# Fitting a nanobody to a mixed polar and aromatic surface

A site that places charged groups beside aromatic rings poses a chemical problem: a binder must cover the nonpolar surface while replacing the hydrogen bonds that polar groups lose when water leaves. The target here, a START-like domain-containing protein from Bacteroidota, presented such a site. All structures and outcomes below were predicted by computation, and none was measured in an experiment.

Target sequence: MSKQLYTLEYPVRCSPTILFEFLATSNGLGEWFAENVDERNGRFYFGWNGSHEEAEVVDQEEERFIRFHWAGAPKNEYFEFRIDKSEITNQTILVITDFAEKRDIKDQSQLWDYQVKELFHRLGN

Starting nanobody: QLQLVESGGGLVQAGGSMRLSCAASRNVDFGTMGWHRQAPGKQRELVAKIVLDTITYADSVKGRFTISRDNTKNTVYLQMNSLKVEDTAVYYCAAKLGPLRYRYWGQGTQVTVSS

Computed backbone of the complex, before any changes:
């Protein structure tokens, strides 16, 4: 079944510099995203319960975004963390882009909401 | 790696009840757990799931089946009441530990409802 792109937005009280460290480095991602994270030669290894999932960085811009592709996934699929700013409030916004089947997007949003709460807790929010 | 072990399947008469259990090898409190089933010659279908605190049922089982979770035992249950012959299938436990994680599957347990 074809997956479709969806995007979620999360306002956060954090500088883009600090936020990007948590989104784009092995140490930062290890604080909230996975139990442990290693990076070797542009490839990330995300560890859960003694198993690892591999993703490569397919594009990035310092303090702006990082885009990952899961090894073995269809070429057009990715997940992305992006840092935007509200023109109205000047607040930093975490933007997450992911792919899922339409019937799963509500479930995915709930899981992302929980995961992002862990991130924001680690950031002092 | 996460392991899921189903139990509680077997033979039951139509109109009867049965309770399935799925024990996870580690804590899954903050993920998705649920039950799917596959009858012979049919595609696997969702029966019931828990996503965090939200419960969803397939229309065909609403009012007859109840999913529940005991986090102290890392176990999810499926209470099946008013069973019908059409409920005959292999029932699979499934779990997902995060938005980007693979869904893990148990080996399945056979439920056979006789008329």
């Amino acid at each position: 079944m074809s997956k479709q792109l969806y995007t979620l937005e999360y306002p956060v009280r954090c500088s883009p510099t600090i936020l990007f460290e948590f989104l784009a480095t092995s140490n930062g991602l290890g604080e909230w995203f996975a139990e442990n994270v290693d990076e070797r030669n542009g490839r990330f290894y995300f560890g859960w319960n003694g198993s690892h999932e591999e993703a490569e960085v397919v594009d990035q811009e310092e303090e702006r975004f990082i885009r990952f592709h899961w090894a073995g996934a269809p070429k057009n699929e990715y997940f992305e963390f992006r840092i935007d700013k509200s023109e109205i409030t000047n607040q930093t916004i975490l933007v997450i882009t992911d792919f899922a089947e339409k019937r799963d997007i509500k479930d995915q949003s709930q899981l992302w909401d929980y995961q992002v709460k862990e991130l924001f807790h680690r950031l002092g929010n | 790696q996460l392991q899921l072990v189903e139990s509680g399947g077997g033979l039951v008469q139509a109109g009867g009840s049965m309770r399935l259990s799925c024990a996870a090898s580690r804590n899954v409190d903050f993920g998705t757990m649920g039950w799917h089933r596959q009858a012979p010659g049919k595609q696997r279908e969702l029966v019931a799931k828990i996503v965090l605190d939200t419960i969803t049922y397939a229309d065909s089982v609403k009012g007859r089946f109840t999913i529940s979770r005991d986090n102290t035992k890392n176990t999810v249950y499926l209470q099946m009441n008013s069973l019908k012959v059409e409920d005959t299938a292999v029932y699979y436990c499934a779990a997902k530990l995060g938005p980007l994680r693979y869904r893990y599957w148990g080996q399945g347990t056979q439920v056979t409802v006789s008329s």

Numbering runs sequentially along each chain, without an antibody scheme. Residues belong to the binder unless assigned to the target.

## The target helix and its aromatic neighbours

The starting design served as the current lead when trial 1 combined K49Y and V51S in CDR2. K49 had formed a salt bridge with D107 on the target helix, and V51 had rested against target D107, Q110 and L111. In the model, the pair appeared to leave the binder worse at binding. No reliable pose emerged, so lost charge pairing and lost packing were only possible causes.

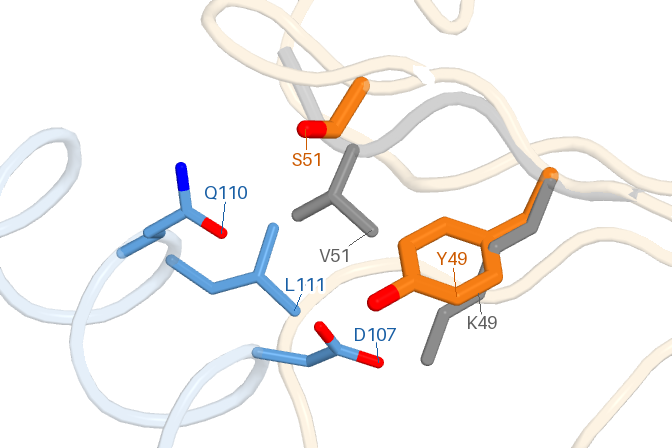
K49Y and V51S are overlaid on the earlier pose near target D107, Q110 and L111, with old side chains gray, new ones orange and target residues blue. Only one of the repeated predictions is pictured each time, with dashes for its possible hydrogen bonds; a bond that most other predictions lack is treated as absent in the text.

Trial 2 made P99G and L100V in CDR3. P99 had touched target L111 and W112 and hydrogen-bonded through its backbone to target Q108, while L100 had nestled among target F33, W70, F79 and W112. For predicted binding, the edits were harmful. The binder could not be placed with confidence; a more flexible loop with smaller side chains may have covered the aromatic patch poorly.

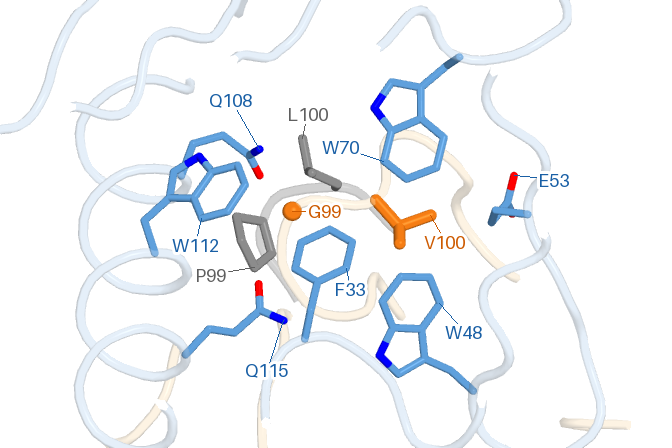
P99G and L100V are shown with target F33, W48, W70 and W112.

Trial 3 tested V51S alone, removing the valine that met target D107, Q110 and L111. The edit was computed to be unfavorable for binding. The pose was again uncertain, but serine probably offered too little nonpolar surface to replace valine.

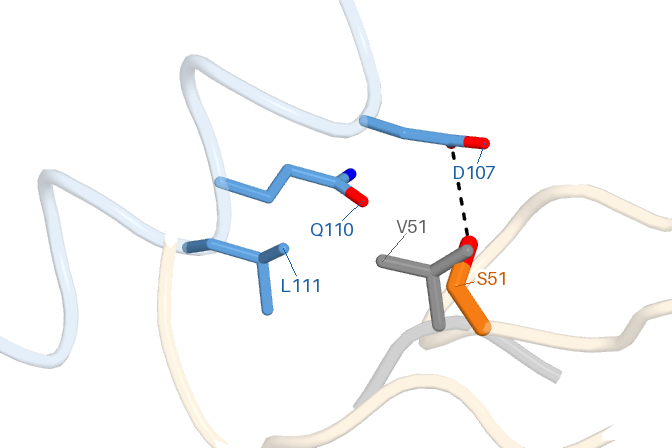
V51S is shown beside target D107, Q110 and L111.

## Around target Y114

Trial 4 made F30M in CDR1, where the phenylalanine had leaned on target Y114. The modelled binder appeared no better or worse at binding, and the edit was not kept. Methionine found no steady partner, while R26 gained contact with target G50. The ring's contact apparently contributed little in this design, or its loss was offset.

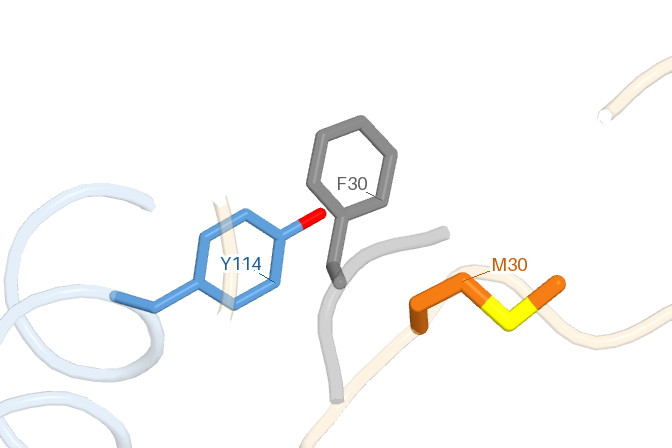
F30M is shown with target Y114.

Trial 5 introduced L52I in CDR2, whose leucine had touched target Q110 and Y114. For predicted binding, this was highly beneficial, and the variant became the current lead. Isoleucine retained target Y114 and exchanged target Q110 for L111. Moving the branch nearer the backbone plausibly gave the side chain a better hydrophobic partner without adding bulk.

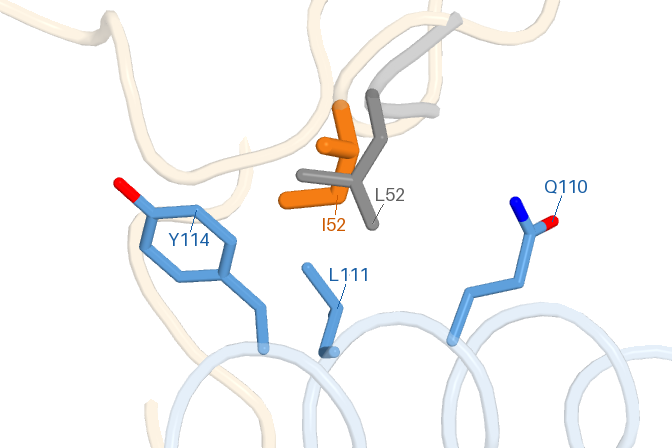
L52I is shown against target Q110, L111 and Y114.

## The acidic end of the helix

Trial 6 made K96F in CDR3, where lysine now only grazed target Q108 and L111. The edit was predicted to be strongly unfavorable for binding. With no dependable pose, contacts could not explain the size of the loss.

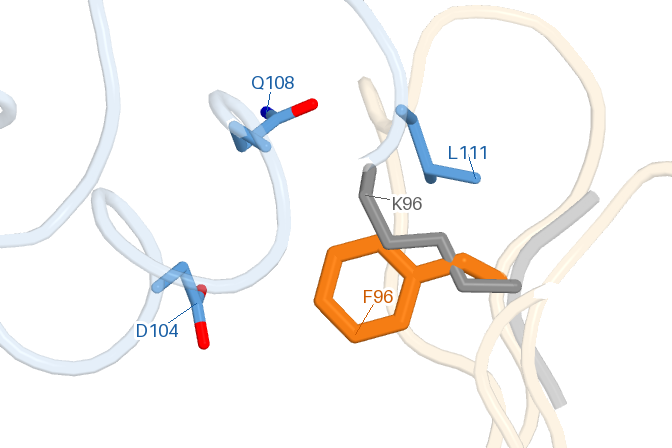
K96F is shown near target D104, Q108 and L111.

Trial 7 applied V51R to the valine lying against target D107, Q110 and L111. In the model, the binder became far worse at binding. Arginine made a salt bridge to target D107 and a hydrogen bond to target Q110, but the pose shifted. K49 switched from target D107 to D104, R103 reached target W48 and S51, and I52 lost target L111 and Y114. The new polar bonds probably could not repay the disrupted packing.

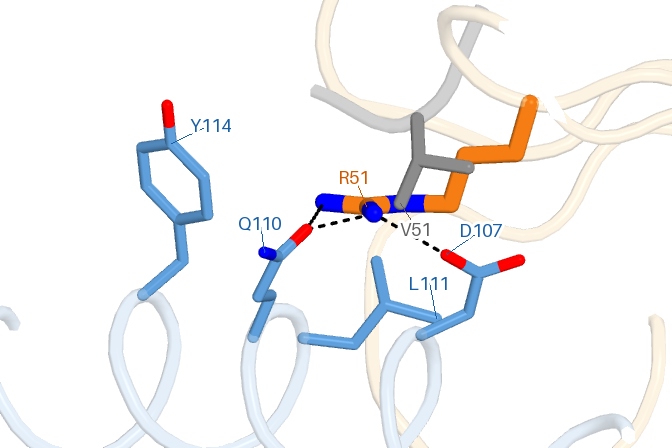
V51R is shown with target D107, Q110, L111 and Y114.

Trial 8 made V51I, adding one carbon at that same contact with target D107, Q110 and L111. For computed binding, it was very harmful, and no pose was convincing. Since serine, arginine and isoleucine all fared worse, the position seemed to require something close to valine's size and shape.

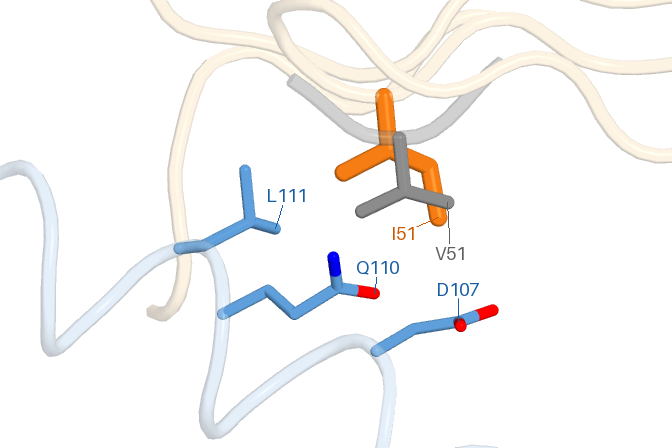
V51I is shown beside target D107, Q110 and L111.

Trial 9 paired K49Y with K96Y, replacing the lysine that bridged to target D107 and the one that brushed target Q108 and L111. The pair was strongly unfavorable for predicted binding. The binder's placement was unresolved. Removing two positive charges near an acidic surface was a plausible cause, although neither edit was tested alone.

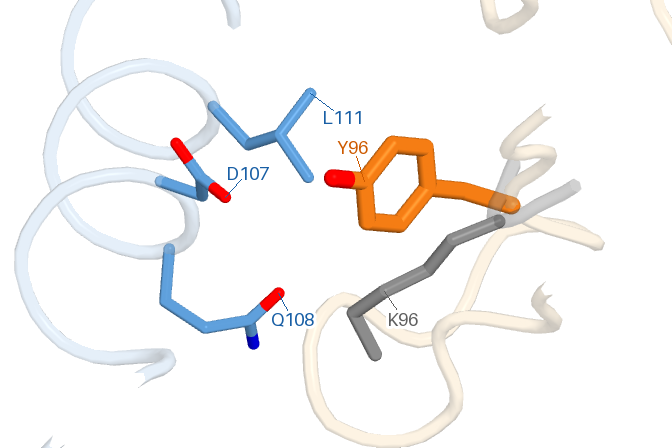
K96Y is shown near target D107, Q108 and L111.

## The target's N49 loop and the CDR3 tip

Trial 10 combined R26H in CDR1 with K96N. R26 had touched target N49 and hydrogen-bonded to its backbone; K96 had skimmed target Q108 and L111. The modelled binder appeared much worse at binding. Yet histidine preserved the arginine's contacts and added target S51, while N96 hydrogen-bonded to target Q108. The contacts did not explain the loss, though two positive charges had again been removed.

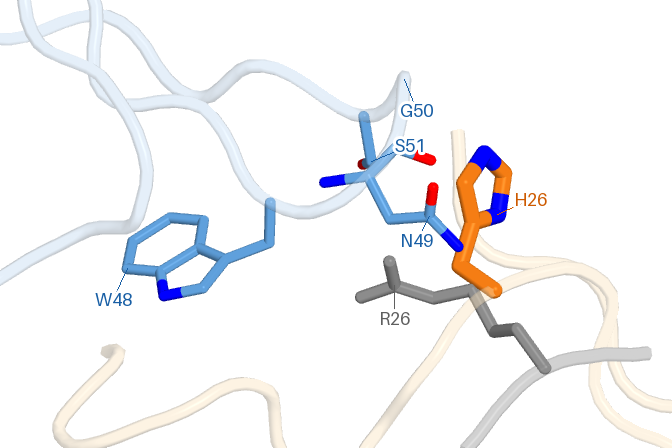
R26H is shown with target W48, N49, G50 and S51.

Trial 11 made G98Q and R101S in CDR3. G98 had lightly touched target L111, as R101 had target E53. For predicted binding, the combination was very harmful. Q98 hydrogen-bonded to target Q115 and S101 to target K3, so the cost may have lain within the loop, where glycine permits backbone angles that other residues resist.

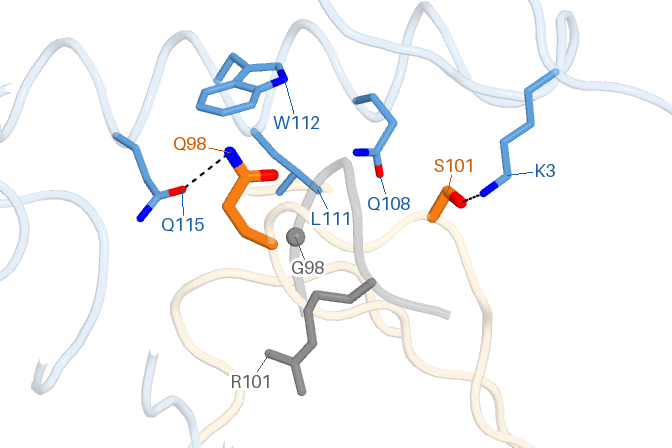
G98Q and R101S are shown near target K3, L111 and Q115, with the old binder overlaid on the new pose.

Trial 12 combined P99F with R101S. Proline had met target L111 and W112, with a backbone hydrogen bond to target Q108, and arginine had scarcely reached target E53. The pair was favorable for modelled binding, and both edits entered the current lead. F99 kept the proline's contacts and added target F33, W48 and Q115, while S101 hydrogen-bonded to target K3. The pose shifted, bringing N27, D29 and F30 onto target N49, while F30 left target Y114 and both V51 and T54 loosened from target Q110. Fuller coverage of the aromatic patch was a likely benefit, but the credit could not be divided between the edits.

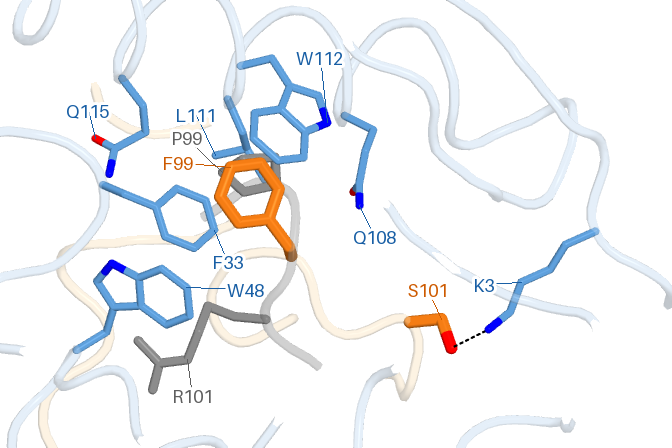
P99F and R101S are shown with target K3, F33, W48 and W112.

## CDR3 along the helix

Trial 13 made T32N in CDR1 together with K96F. T32 had lacked a steady partner, whereas K96 now formed a salt bridge with target D104. In the model, the edits left the binder far worse at binding. N32 only grazed target D107, and F96 lay against target D104 without balancing its charge. Backbone hydrogen bonds from F30 to target N49 and from F99 to target Q108 disappeared, suggesting a disturbance of both loops.

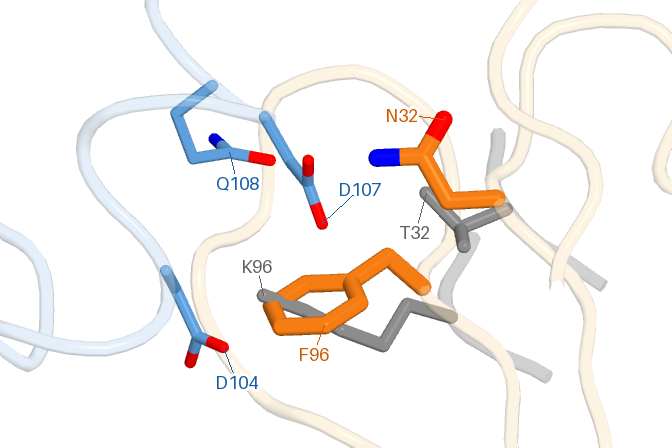
T32N and K96F are shown near target D104, D107 and Q108.

Trial 14 paired T54D in CDR2 with K96F, changing a threonine that brushed target Q110 and the lysine bridged to target D104. For computed binding, this was harmful. D54 hardly reached target Y114, and F96 contacted target D104, D107 and Q108. F99 and S101 lost their hydrogen bonds to target Q108 and K3, respectively. Those losses, or the more negative charge near an acidic helix, may have outweighed the added packing.

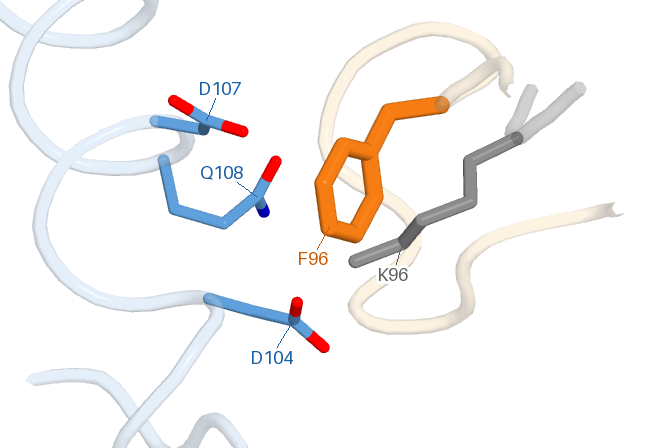
K96F is shown against target D104, D107 and Q108.

Trial 15 introduced N27Q in CDR1 and G98V. N27 had rested on target N49, while G98 had skimmed target N49 and L111. The pair was predicted to be strongly unfavorable for binding. Both new residues made only faint contacts, and F99 lost its backbone bond to target Q108. Both glycine replacements had now accompanied large losses, consistent with a need for glycine at 98, although neither came alone.

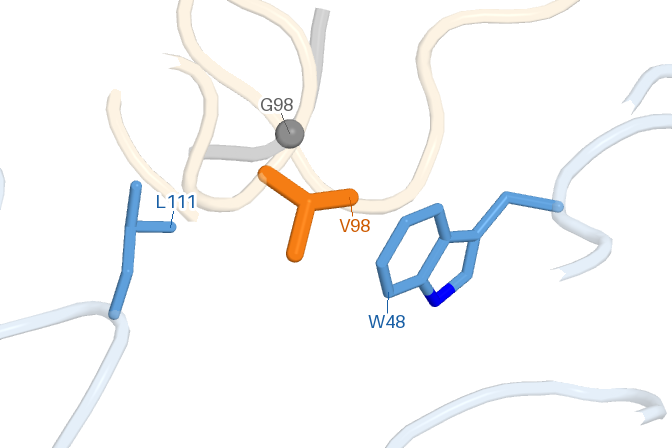
G98V is shown with target W48 and L111.

Trial 16 combined K96F with L100P. K96 had paired with target D104, and L100 had touched target E53 and W70. The modelled binder appeared better at binding and became the current lead. F96 spread across target D104, D107, Q108 and L111, while P100 retained the leucine's partners. F30 regained target Y114, K49 hydrogen-bonded to target Q110, and V51 traded target D107 and L111 for Q110.

K96F had featured in three earlier losses, and in neither of those with a usable pose had the ring packed against target L111. Proline may have shaped the loop so that it could, although L100P was never tested separately.

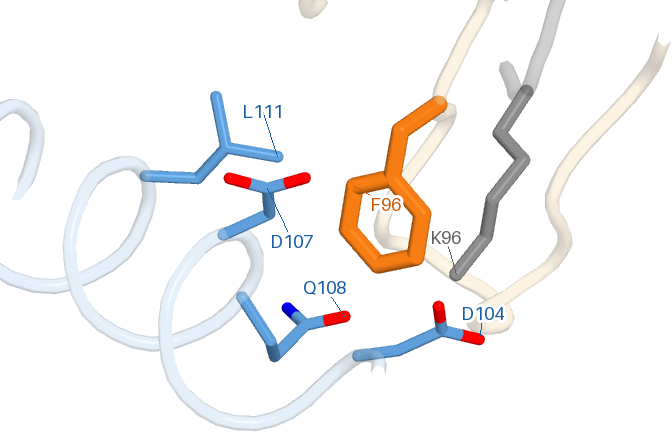
K96F is shown with target D104, D107, Q108 and L111.

## The aromatic patch and its borders

Trial 17 made F99W and S101G. F99 had sat among target F33, W48, W70, L111, W112 and Q115; S101 had touched target A100 and hydrogen-bonded to target K3 and Q108. For predicted binding, the edits were harmful. Tryptophan reached the same partners, glycine lost the serine's bonds, and F30 left target Y114, although P100 gained a backbone bond to target K3. The larger ring seemingly added little to offset these losses.

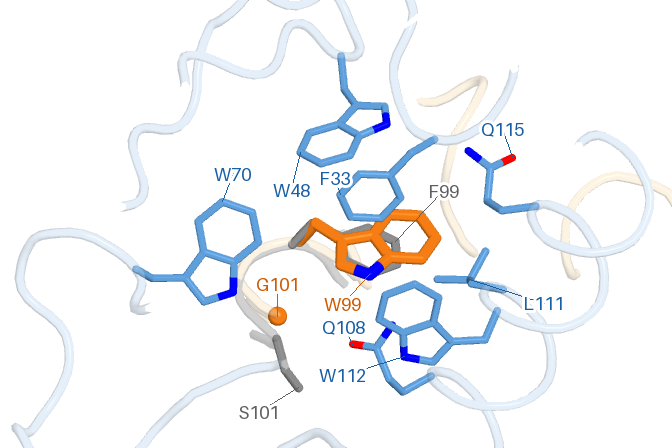
F99W and S101G are shown with target F33, W48, W70, Q108 and W112.

Trial 18 combined G31N in CDR1 with F96R. G31 had grazed target L111, and F96 had covered target D104, D107, Q108 and L111. The pair was unfavorable for computed binding. N31 settled against target L111, and R96 formed a salt bridge to target D104 and a hydrogen bond to target Q108. However, N27 and D29 lost their earlier interactions with target N49, F30 left target W48, and binder R103 approached the target's own R103. Lost packing and charge repulsion probably outweighed the polar gains.

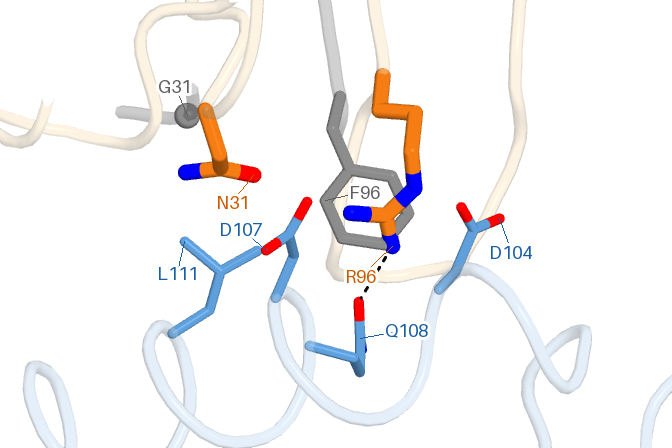
G31N and F96R are shown near target D104, D107, Q108 and L111.

Trial 19 made N27H and F30S. N27 had touched target N49, while F30 had contacted target W48, Y114 and Q115 and bonded through its backbone to target N49. In the model, the edits left the binder worse at binding. Histidine kept its contact with target N49, but serine only brushed target W48 and L111. Losing the ring was the likelier cause, as F30 was more broadly engaged than when methionine had been tolerated.

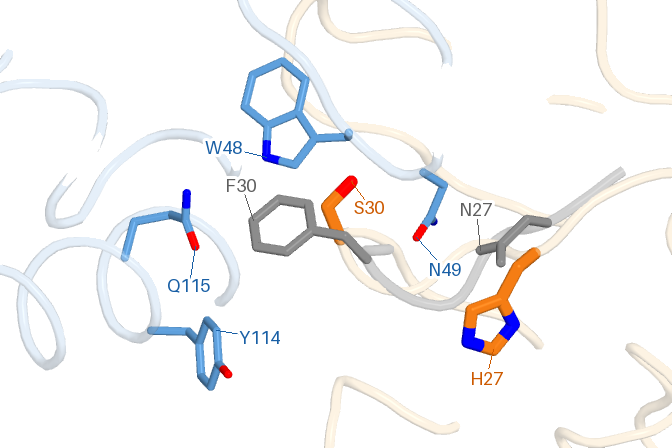
N27H and F30S are shown with target W48, N49, Y114 and Q115.

## The whole interface

The best design came from trial 16 and carried L52I, K96F, P99F, L100P and R101S. It was predicted to bind far better than the start, with a confidently modelled interface.

Final sequence: QLQLVESGGGLVQAGGSMRLSCAASRNVDFGTMGWHRQAPGKQRELVAKIVIDTITYADSVKGRFTISRDNTKNTVYLQMNSLKVEDTAVYYCAAFLGFPSYRYWGQGTQVTVSS

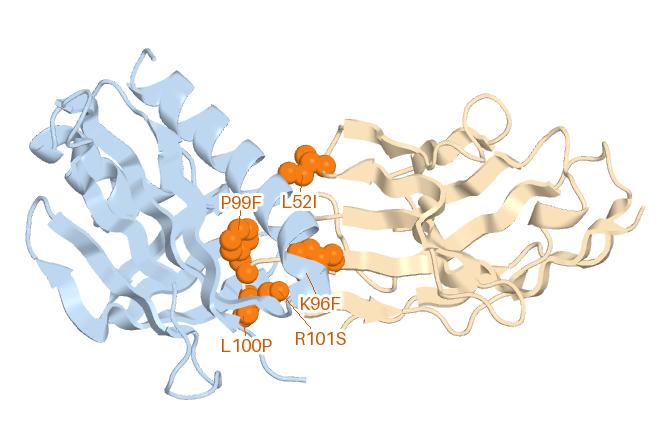
The whole final complex is shown with the target pale blue, the binder pale orange and the side chains that differ from the start as orange spheres.

Along the target helix, the predictions favored lysine at binder position 49 to pair with target D107, compact valine at 51, and isoleucine at 52 against target L111 and Y114. In CDR3, they favored phenylalanine at 99 in the aromatic patch, flanked by glycine at 98, proline at 100 and a hydrogen-bonding serine at 101. Phenylalanine at 96 was favored only alongside that proline. In CDR1, they favored keeping a large nonpolar side chain at 30 and the backbone bonds to target N49.

The predictions argued against resizing V51, adding a side chain at 98, shrinking F30 to serine or removing positive charges in pairs, though much of this evidence came from combined edits. Above all, they disfavored new hydrogen bonds and salt bridges gained at the expense of close nonpolar packing.